# Mutating a nanobody against a Roseibium calcium-binding protein

The target was a calcium-binding protein from Roseibium sp. RKSG952.

Target sequence, possibly a single domain: MSNSDDGITIEIDDGSGTVTFSDGTTGTFSDFESFVGTGSDDTFYADTGDTSYDGGDGTDTIDFSHEMGGVAVSLDEDGGSVRFHDGTTATFSNMEVVDGTEYNDIFYAGSGGYTISGDDGNDALYITSTEDYTITYSDDDDTSGTITFEDGSEVVFDSIENIYGGASDGTTVTDYDLY

Starting nanobody, numbered sequentially along the chain: QVQLVESGGGLVQAGGSLRLSCAASGRTSLLFAMGWFRQAQGKEREFVATIIFFIGLTYYTNSVKGRFTISRDDATNTVYLQMNSLKPEDTAIYYCAATDSFGTGGPDNPGEYDYWGQGTQVTVSS

Here is the predicted structure of the unmutated complex.
Amino acid sequence: MSNSDDGITIEIDDGSGTVTFSDGTTGTFSDFESFVGTGSDDTFYADTGDTSYDGGDGTDTIDFSHEMGGVAVSLDEDGGSVRFHDGTTATFSNMEVVDGTEYNDIFYAGSGGYTISGDDGNDALYITSTEDYTITYSDDDDTSGTITFEDGSEVVFDSIENIYGGASDGTTVTDYDLY
Amino acid sequence: QVQLVESGGGLVQAGGSLRLSCAASGRTSLLFAMGWFRQAQGKEREFVATIIFFIGLTYYTNSVKGRFTISRDDATNTVYLQMNSLKPEDTAIYYCAATDSFGTGGPDNPGEYDYWGQGTQVTVSS
């Protein structure tokens, strides 16, 4: 199999967590506020609380699908932050893939090279870049596509029902493109 | 339950300035955004400006861009609208609005806001 996966899966639940290793063995932990992944492709199932996540090297996923309400996620070139339904926030870095919840999610993203899935719910993506960009939708699905920015980076998205452009420190809502 | 109280309205000559305030009280810990809408006599309520608390991102309608600035004082749960270079067409009742979350609409959709103030009159004479 050419797709060898040495990465780990971390699931946080109410201050405790489970790590699952690539061979299927597991460990448990508690009382951690900071998590750092491996040099391989890791998955972090995040939970509420003021936590930090670092994916490390590899193609890493932060996944909010186990949350009991929608999230607001802010992404930039330096990493990201999330506001959970209970008002707590977390930060993350070195994550390439962001999976939303089954509830209504909001993603704020500019250049930075992310893959974003809204999953179920009515999800919105606010493009925060002040530079020009191009949105290319999938042939059969107007909720998925690619945003290409001037620096050549891309945001790949799926399951996003509304995209709003023109956001900036002075951009009017009337400049929004509703796709 | 959240209550919103506007202040700062009044009469001003064209070219002048006013600063509106909106103080939020009650169960404010989960507020996501606050903004301003306005309604001129005989017209529909229209979007003016909104600030998203989580990331500090601001949105403005085109006719006020560069003249109005929305800001927040996190310590007091108060949002301000600084209105400069006022024109007679800015005359309206200005309403503060707030929400715990947006649904499928954008910040310019009044249906996305759960809480509203009583409004404050701004009159700009020529």
């Amino acid at each position: 199999m050419s797709n060898s996966d040495d990465g780990i899966t971390i699931e946080i639940d109410d201050g405790s967590g489970t790590v699952t290793f690539s061979d299927g063995t597991t460990g448990t932990f508690s009382d951690f506020e900071s998590f750092v992944g491996t040099g391989s492709d890791d998955t972090f199932y995040a939970d509420t609380g003021d936590t930090s996540y670092d994916g490390g090297d590899g193609t890493d996923t932060i996944d909010f699908s186990h949350e009991m309400g929608g999230v607001a996620v802010s992404l930039d070139e330096d990493g990201g932050s999330v506001r959970f339904h209970d008002g707590t926030t977390a930060t993350f870095s070195n994550m390439e893939v962001v999976d939303g919840t089954e509830y209504n999610d909001i993603f704020y993203a500019g250049s930075g090279g992310y893959t974003i899935s809204g999953d179920d719910g009515n999800d919105a993506l606010y493009i925060t870049s002040t530079e020009d960009y191009t949105i290319t939708y999938s042939d059969d699905d107007d909720t998925s596509g690619t945003i290409t920015f001037e620096d050549g980076s891309e945001v790949v998205f799926d399951s996003i029902e509304n995209i709003y452009g023109g956001a900036s420190d002075g951009t009017t809502v009337t400049d929004y493109d509703l796709y | 339950q959240v209550q919103l109280v506007e202040s700062g309205g009044g009469l001003v000559q064209a070219g002048g300035s006013l600063r509106l305030s909106c103080a939020a009280s009650g169960r404010t810990s989960l507020l996501f955004a606050m903004g301003w809408f306005r309604q001129a006599q005989g017209k529909e309520r229209e979007f003016v400006a909104t600030i998203i608390f989580f990331i500090g991102l601001t949105y403005y309608t085109n006719s006020v861009k560069g003249r109005f600035t929305i800001s927040r004082d996190d310590a007091t749960n108060t949002v301000y609208l600084q209105m400069n270079s006022l024109k007679p067409e800015d005359t309206a009742i200005y309403y503060c609005a707030a929400t715990d979350s947006f649904g499928t609409g954008g910040p310019d959709n009044p249906g996305e806001y759960d809480y509203w103030g009583q409004g404050t009159q701004v009159t700009v004479s020529s």

All structures and binding outcomes here were computed predictions, and none was measured.

## Step 1: Asp108Tyr

Asp108Tyr, in the nanobody's CDR3, was predicted to weaken binding. Asp108 had no steady contact with the target, yet with tyrosine there the nanobody could not be placed reliably. The contacts did not explain this loss.

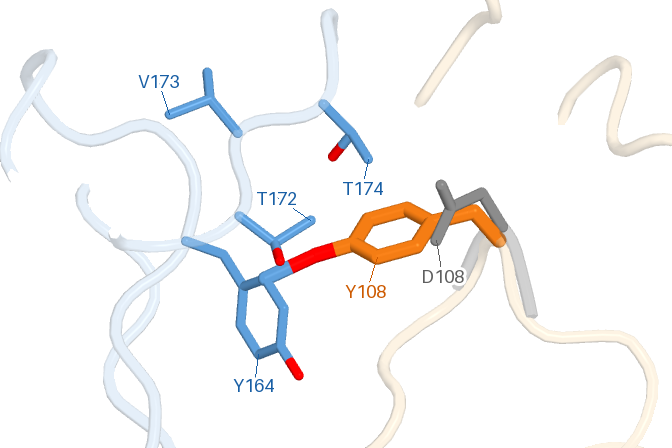
Asp108Tyr, with the old side chain in gray, the new one in orange, and target Tyr164, Thr172, Val173 and Thr174 in blue. In every panel, a dashed line is a polar contact in that particular model; only those that persist from model to model count as bonds in the text.

## Step 2: Phe54Met

Phe54Met, in CDR2, gave a poorer predicted binder. Phe54 had lain across the target's strands at Ala72, Val73, Ser74, Ser81, Val82 and Arg83, whereas the mutant had no dependable binding mode. A flat ring probably covered this surface better than a flexible, though still hydrophobic, chain.

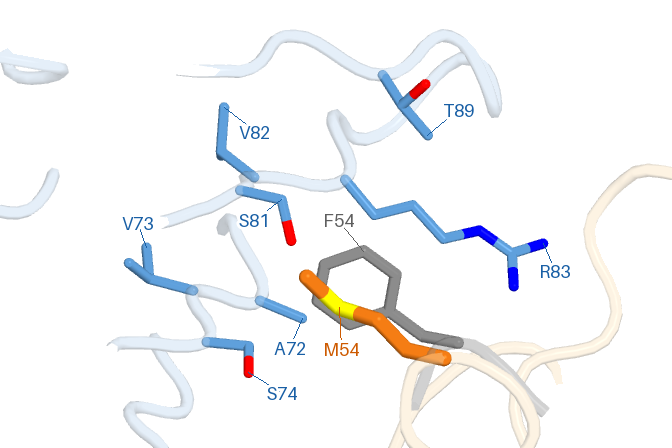
Phe54Met with target Ala72 to Ser74 and Ser81 to Arg83.

## Step 3: Phe54Arg/Tyr59Leu

With the CDR2 pair Phe54Arg/Tyr59Leu, the modelled interaction got weaker. It removed both the ring on the target's strands and the ring that had rested against target Tyr126 and Tyr176, leaving the nanobody's placement uncertain. Either loss could have been responsible.

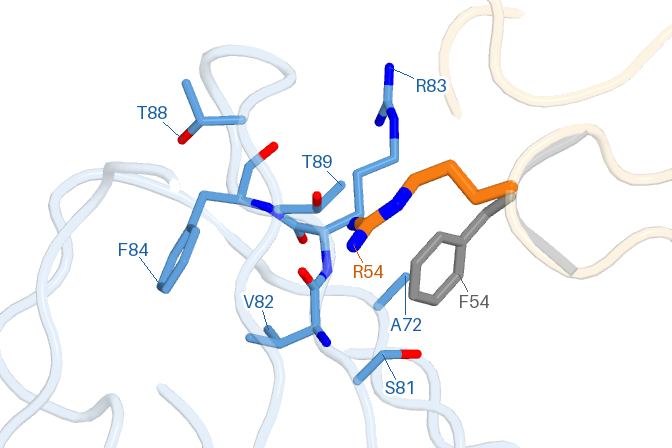
Phe54Arg, laid onto the parent's pose, with target Ala72, Ser81, Val82 and Arg83.

## Step 4: Ser29Trp/Thr104Ser

Ser29Trp/Thr104Ser was predicted to destabilize the complex. In CDR1, Ser29 had only grazed target Arg83. In CDR3, Thr104 had sat against target Asn122 and made backbone hydrogen bonds to target Asn162 and Tyr164. No reliable complex emerged, and the effects of the added bulk and the lost methyl group could not be separated.

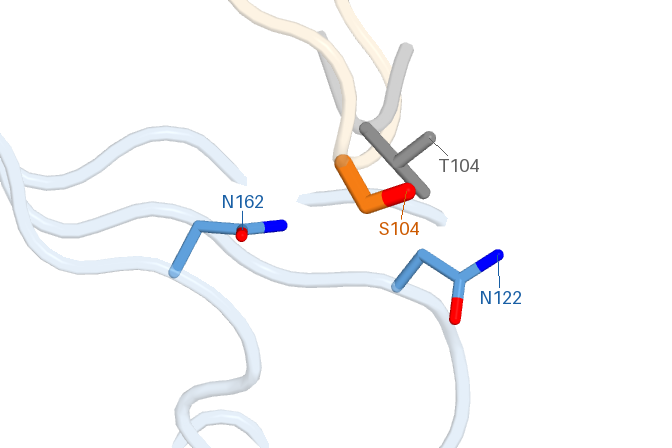
Thr104Ser with target Asn122 and Asn162.

## Step 5: Phe54Trp/Pro107Val

Phe54Trp/Pro107Val was predicted to strengthen binding greatly, and it became the parent sequence. Trp54 kept the phenylalanine's strand contacts and also reached target Tyr108. In CDR3, Pro107 had leaned on target Tyr126 and Tyr176; Val107 stayed against Tyr126 and added a backbone hydrogen bond to it.

Tryptophan offers a broader aromatic face, and replacing proline frees a backbone NH and relaxes the loop's geometry. Both plausibly helped, but neither was tested alone.

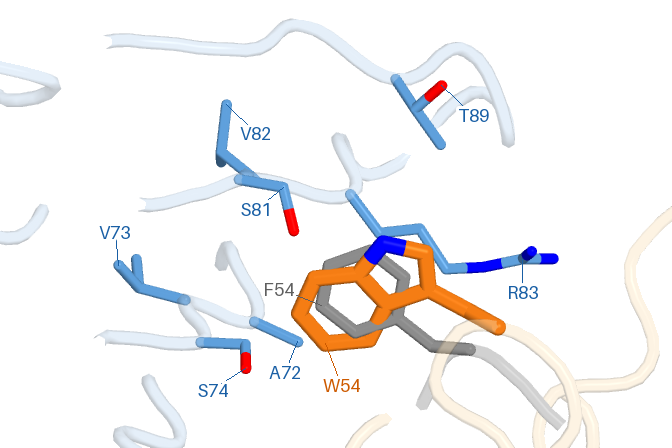
Phe54Trp with target Ala72 to Ser74, Ser81 to Arg83, and Thr89.

## Step 6: Thr58Gly

Thr58Gly, in CDR2, was predicted to be neutral and was not kept. Neither residue held a steady contact with the target, suggesting that this side chain was dispensable. The nanobody's Ile52 gained a contact with target Tyr108, without evident benefit.

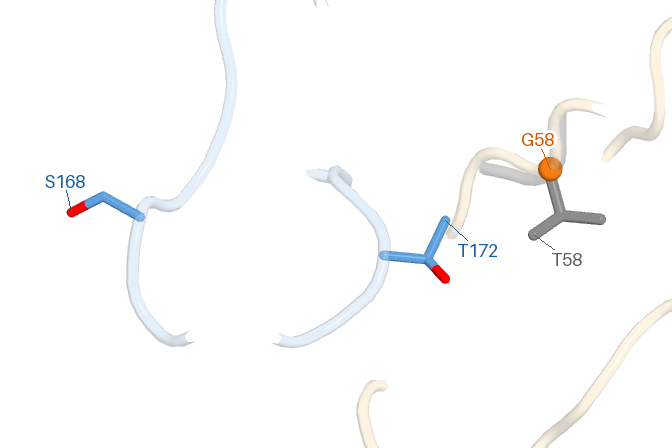
Thr58Gly with target Ser168 and Thr172.

## Step 7: Leu30Phe

Leu30Phe, in CDR1, made a far poorer predicted binder. Leu30 had formed a backbone hydrogen bond to target Arg83 and rested on target Asp86, while Phe30 merely brushed Arg83. The nanobody's Phe102 also lost its hold on target Gly70, Val71 and Ala72, so the larger ring may have shifted more than its own loop.

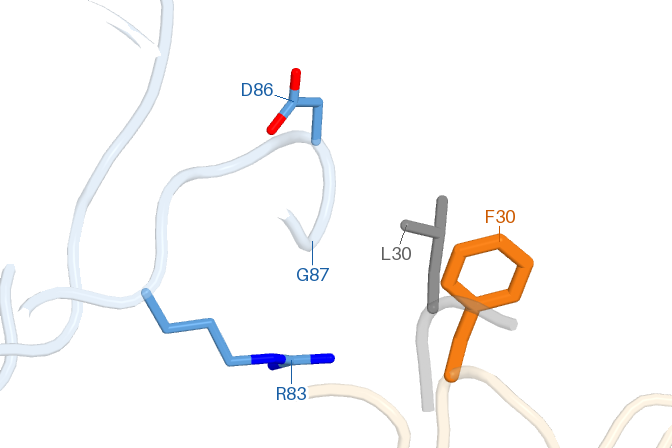
Leu30Phe with target Arg83, Asp86 and Gly87.

## Step 8: Phe53Leu

Phe53Leu, in CDR2, was predicted to stabilize the complex and joined the parent sequence. Neither side chain touched the target steadily, but neighboring Ile52 settled against target Tyr108. That same contact had brought no gain in step 6, so it was an incomplete explanation at best. Leucine may have suited the loop's shape better.

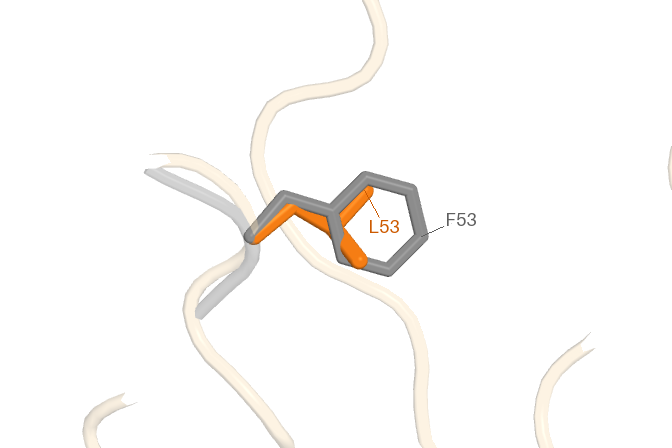
Phe53Leu, with no target residue close enough to be drawn.

## Step 9: Leu30Glu/Gly105Leu

Leu30Glu/Gly105Leu was predicted to be strongly deleterious. The backbone hydrogen bonds from position 30 to target Arg83 and from position 105 to target Tyr164 both faded to glancing contacts. CDR3 also lost those from Gly103 to target Tyr126 and from Thr104 to target Asn162. Leucine may have distorted a turn that needed glycine, and glutamate may have been repelled by target Asp86.

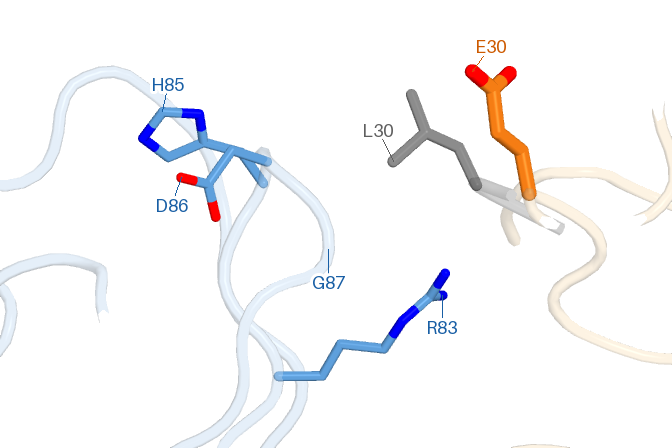
Leu30Glu with target Arg83, His85, Asp86 and Gly87.

## Step 10: Leu30Gly/Phe32Trp

After the CDR1 mutations Leu30Gly/Phe32Trp, the modelled interaction got much weaker. Gly30 preserved the backbone bond to target Arg83. Trp32 still met target Ala72 and Arg83 but traded Ile106 for Tyr108. In CDR3, Gly103 and Gly105 lost their backbone bonds to target Tyr126 and Tyr164. A looser CDR1 or a bulkier ring could have disturbed that loop.

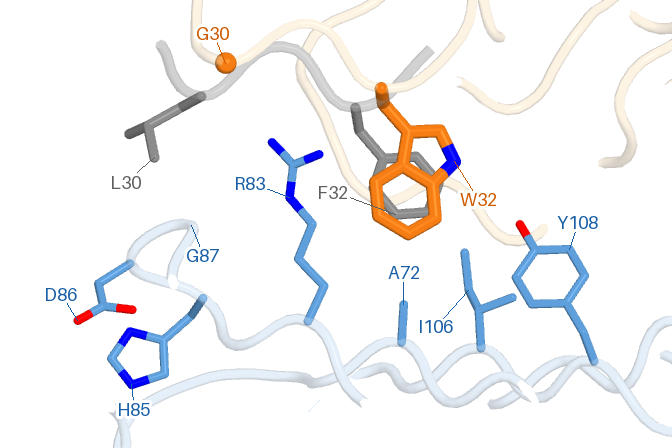
Phe32Trp and Leu30Gly with target Ala72, Arg83, Asp86, Ile106 and Tyr108.

## Step 11: Leu31Tyr/Phe102Leu

Leu31Tyr/Phe102Leu was predicted to weaken binding sharply. Position 31 in CDR1 skimmed target Arg83 before and after, and Leu102 in CDR3 met target Gly70, Val71, Ala72 and Ile106 just as Phe102 had. The contacts therefore gave no explanation. Leucine perhaps filled this nonpolar patch less fully, though Tyr31 could also have been the cause.

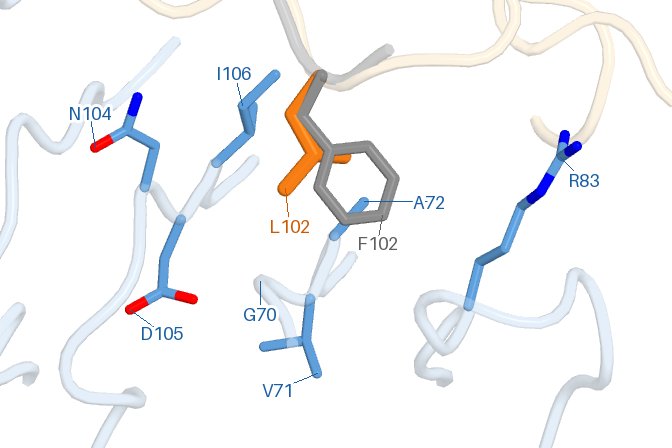
Phe102Leu with target Gly70, Val71, Ala72 and Ile106.

## Step 12: Gly103Gln

Gly103Gln, in CDR3, gave a better predicted binder and was carried forward. Gln103 kept the backbone hydrogen bond to target Tyr126, while its neighbors rearranged. Gly106 gained a backbone bond to that tyrosine, and Gly105 lost its bond to target Tyr164. Thr104 moved from target Asn122 to Ile106, and Phe32 from target Ile106 to Tyr108. Since glutamine added no contact of its own, it probably acted by reshaping the loop.

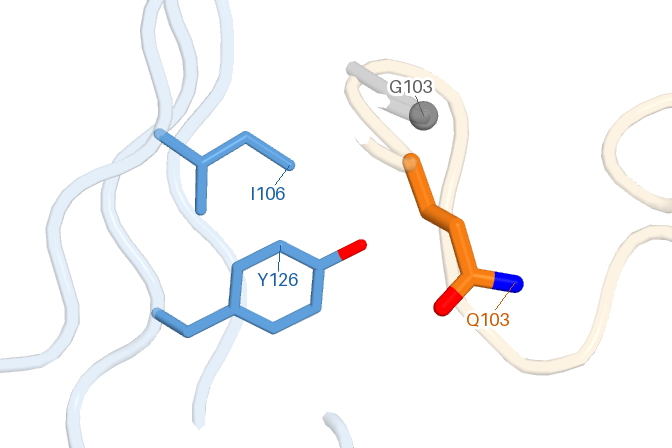
Gly103Gln with target Ile106 and Tyr126.

## Step 13: Trp54Arg

Trp54Arg was predicted to destabilize the complex severely. Trp54 had covered the target's strands from Ala72 to Ser74 and Ser81 to Arg83, and without it no trustworthy placement was found. Arginine removed the aromatic face and presumably brought a like charge near target Arg83. Together with Phe54Met, this argued for a ring at this position.

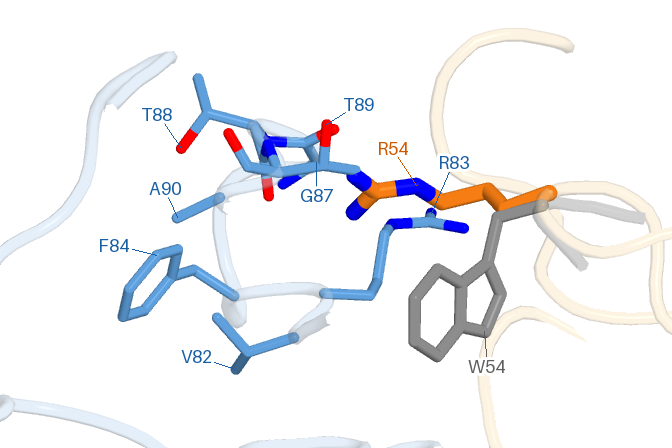
Trp54Arg, laid onto the parent's pose, with target Val82, Arg83, Phe84 and Thr89.

## Step 14: Tyr59Met/Thr104Met

Tyr59Met/Thr104Met left predicted binding about the same, so the parent sequence stood. Met59 retained target Tyr126 and Leu178 and added Tyr176. Met104 kept target Ala124 and the backbone bond to Tyr164, gave up Ile106 and the bond to Asn162, and reached target Asn104, Asp105 and Asp123.

Elsewhere, the nanobody's Phe47 and Leu57 picked up target Tyr176 and Thr128, respectively, while Leu30 left target Asp86. Gains and losses may have cancelled.

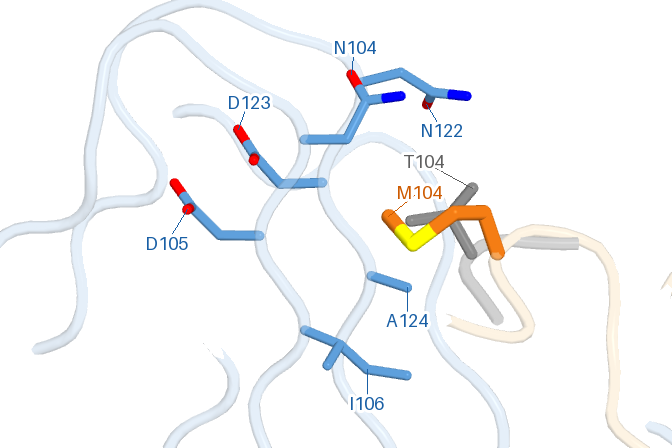
Thr104Met with target Asn104 to Ile106 and Asn122 to Ala124.

## Step 15: Asp108Lys

The charge reversal Asp108Lys was predicted to be neutral and was not adopted. Asp108 had lightly touched target Val173 and Thr174, whereas Lys108 lay against target Tyr176 and formed a backbone hydrogen bond to it. A negative charge thus seemed unnecessary here, although tyrosine had been unfavorable in the starting design.

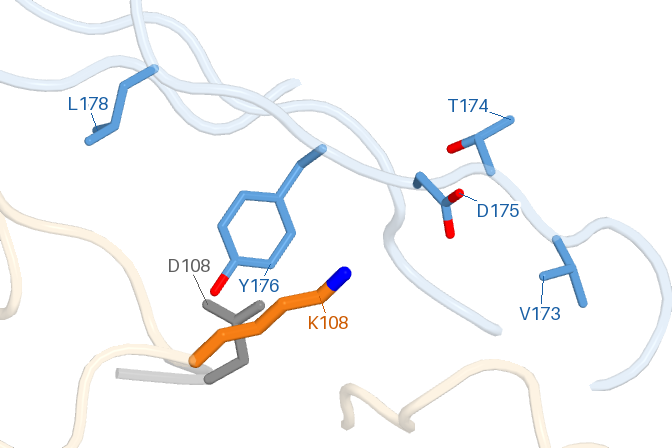
Asp108Lys with target Val173 to Tyr176 and Leu178.

## Step 16: Tyr59Ile/Gly106Asp

Tyr59Ile/Gly106Asp was predicted to be deleterious. Where Tyr59 had pressed against target Tyr126 and Leu178, Ile59 only grazed Tyr126, Thr172 and Val173. Asp106 touched target Tyr164 but lacked glycine's backbone bond to Tyr126.

New hydrogen bonds linked Gln103 to target Asn104 and Gly105 to target Tyr126, but Phe102 came away from target Gly70, Val71 and Ala72. The polar gains apparently did not make up for the lost packing.

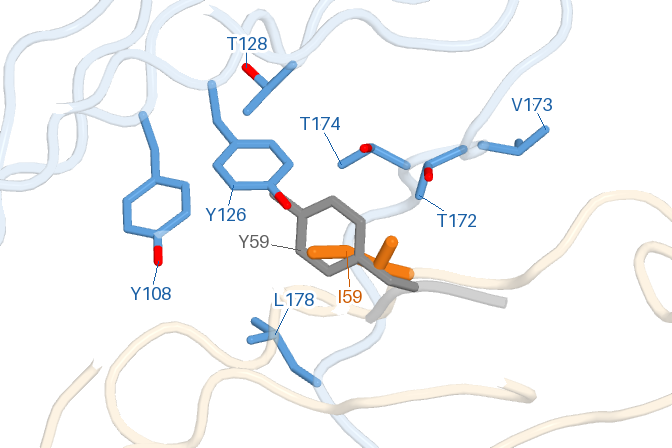
Tyr59Ile with target Tyr126, Thr172, Val173 and Leu178.

## Step 17: Phe32Tyr

With Phe32Tyr, in CDR1, the modelled interaction was essentially unchanged, and the mutation was not kept. The ring stayed on target Ala72 and Arg83, and its packing against target Tyr108 became a hydrogen bond. Gly105 regained its backbone bond to target Tyr164 as Gly106 lost its bond to target Tyr126, seemingly an even trade.

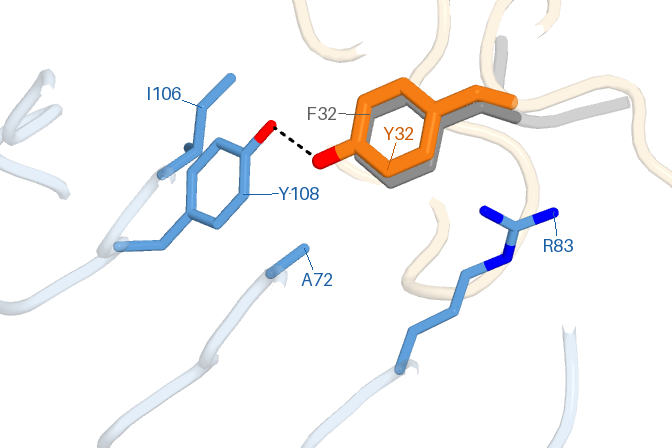
Phe32Tyr with target Ala72, Arg83, Ile106 and Tyr108.

## The final design

The best design came from step 12 and carried Phe53Leu/Phe54Trp/Gly103Gln/Pro107Val. It was a far better predicted binder than the starting nanobody, with a confidently modelled interface.

Final sequence: QVQLVESGGGLVQAGGSLRLSCAASGRTSLLFAMGWFRQAQGKEREFVATIILWIGLTYYTNSVKGRFTISRDDATNTVYLQMNSLKPEDTAIYYCAATDSFQTGGVDNPGEYDYWGQGTQVTVSS

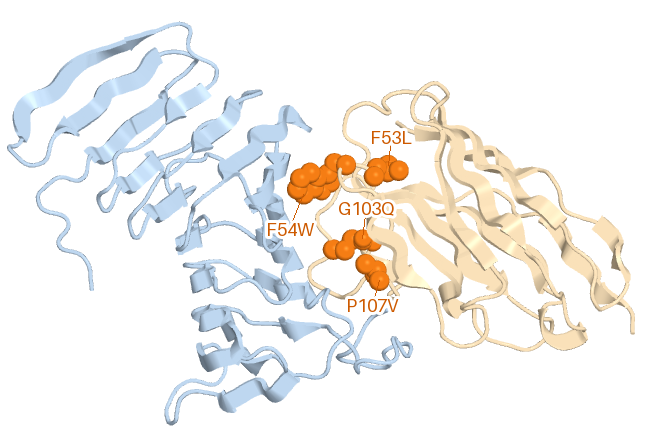
The whole final complex, with the target in pale blue, the nanobody in pale orange and the side chains that differ from the start as orange spheres.

## What this target wants from a binder

The predictions favored aromatic cover on the target's strands around Ala72 and Arg83. The clearest case was nanobody position 54, where tryptophan featured in the best design and methionine or arginine was deleterious. Phe32 and Phe102 extended that cover. Position 32 accepted tyrosine, while Trp32 and Leu102 each appeared in a much poorer double mutant. Nearby, the nanobody's aliphatic Ile52, Ile55 and Leu57 gathered on target Tyr108.

They also favored a CDR3 shaped for backbone hydrogen bonding, with Gln103, Gly106 and Val107 engaging target Tyr126, and Thr104 engaging target Asn162 and Tyr164. Glycine looked safest at 105 and 106, though it was only replaced in double mutants. At 59, tyrosine or methionine reached target Tyr126 and Leu178, where isoleucine fell short.

In CDR1, leucine was preferred at position 30, beside target Arg83 and Asp86, and phenylalanine was a residue to avoid there. Extra contacts around target Tyr176 brought no net predicted gain, whereas Leu53 and Gln103 helped without adding contacts of their own, probably by shaping the loops that carried the interface.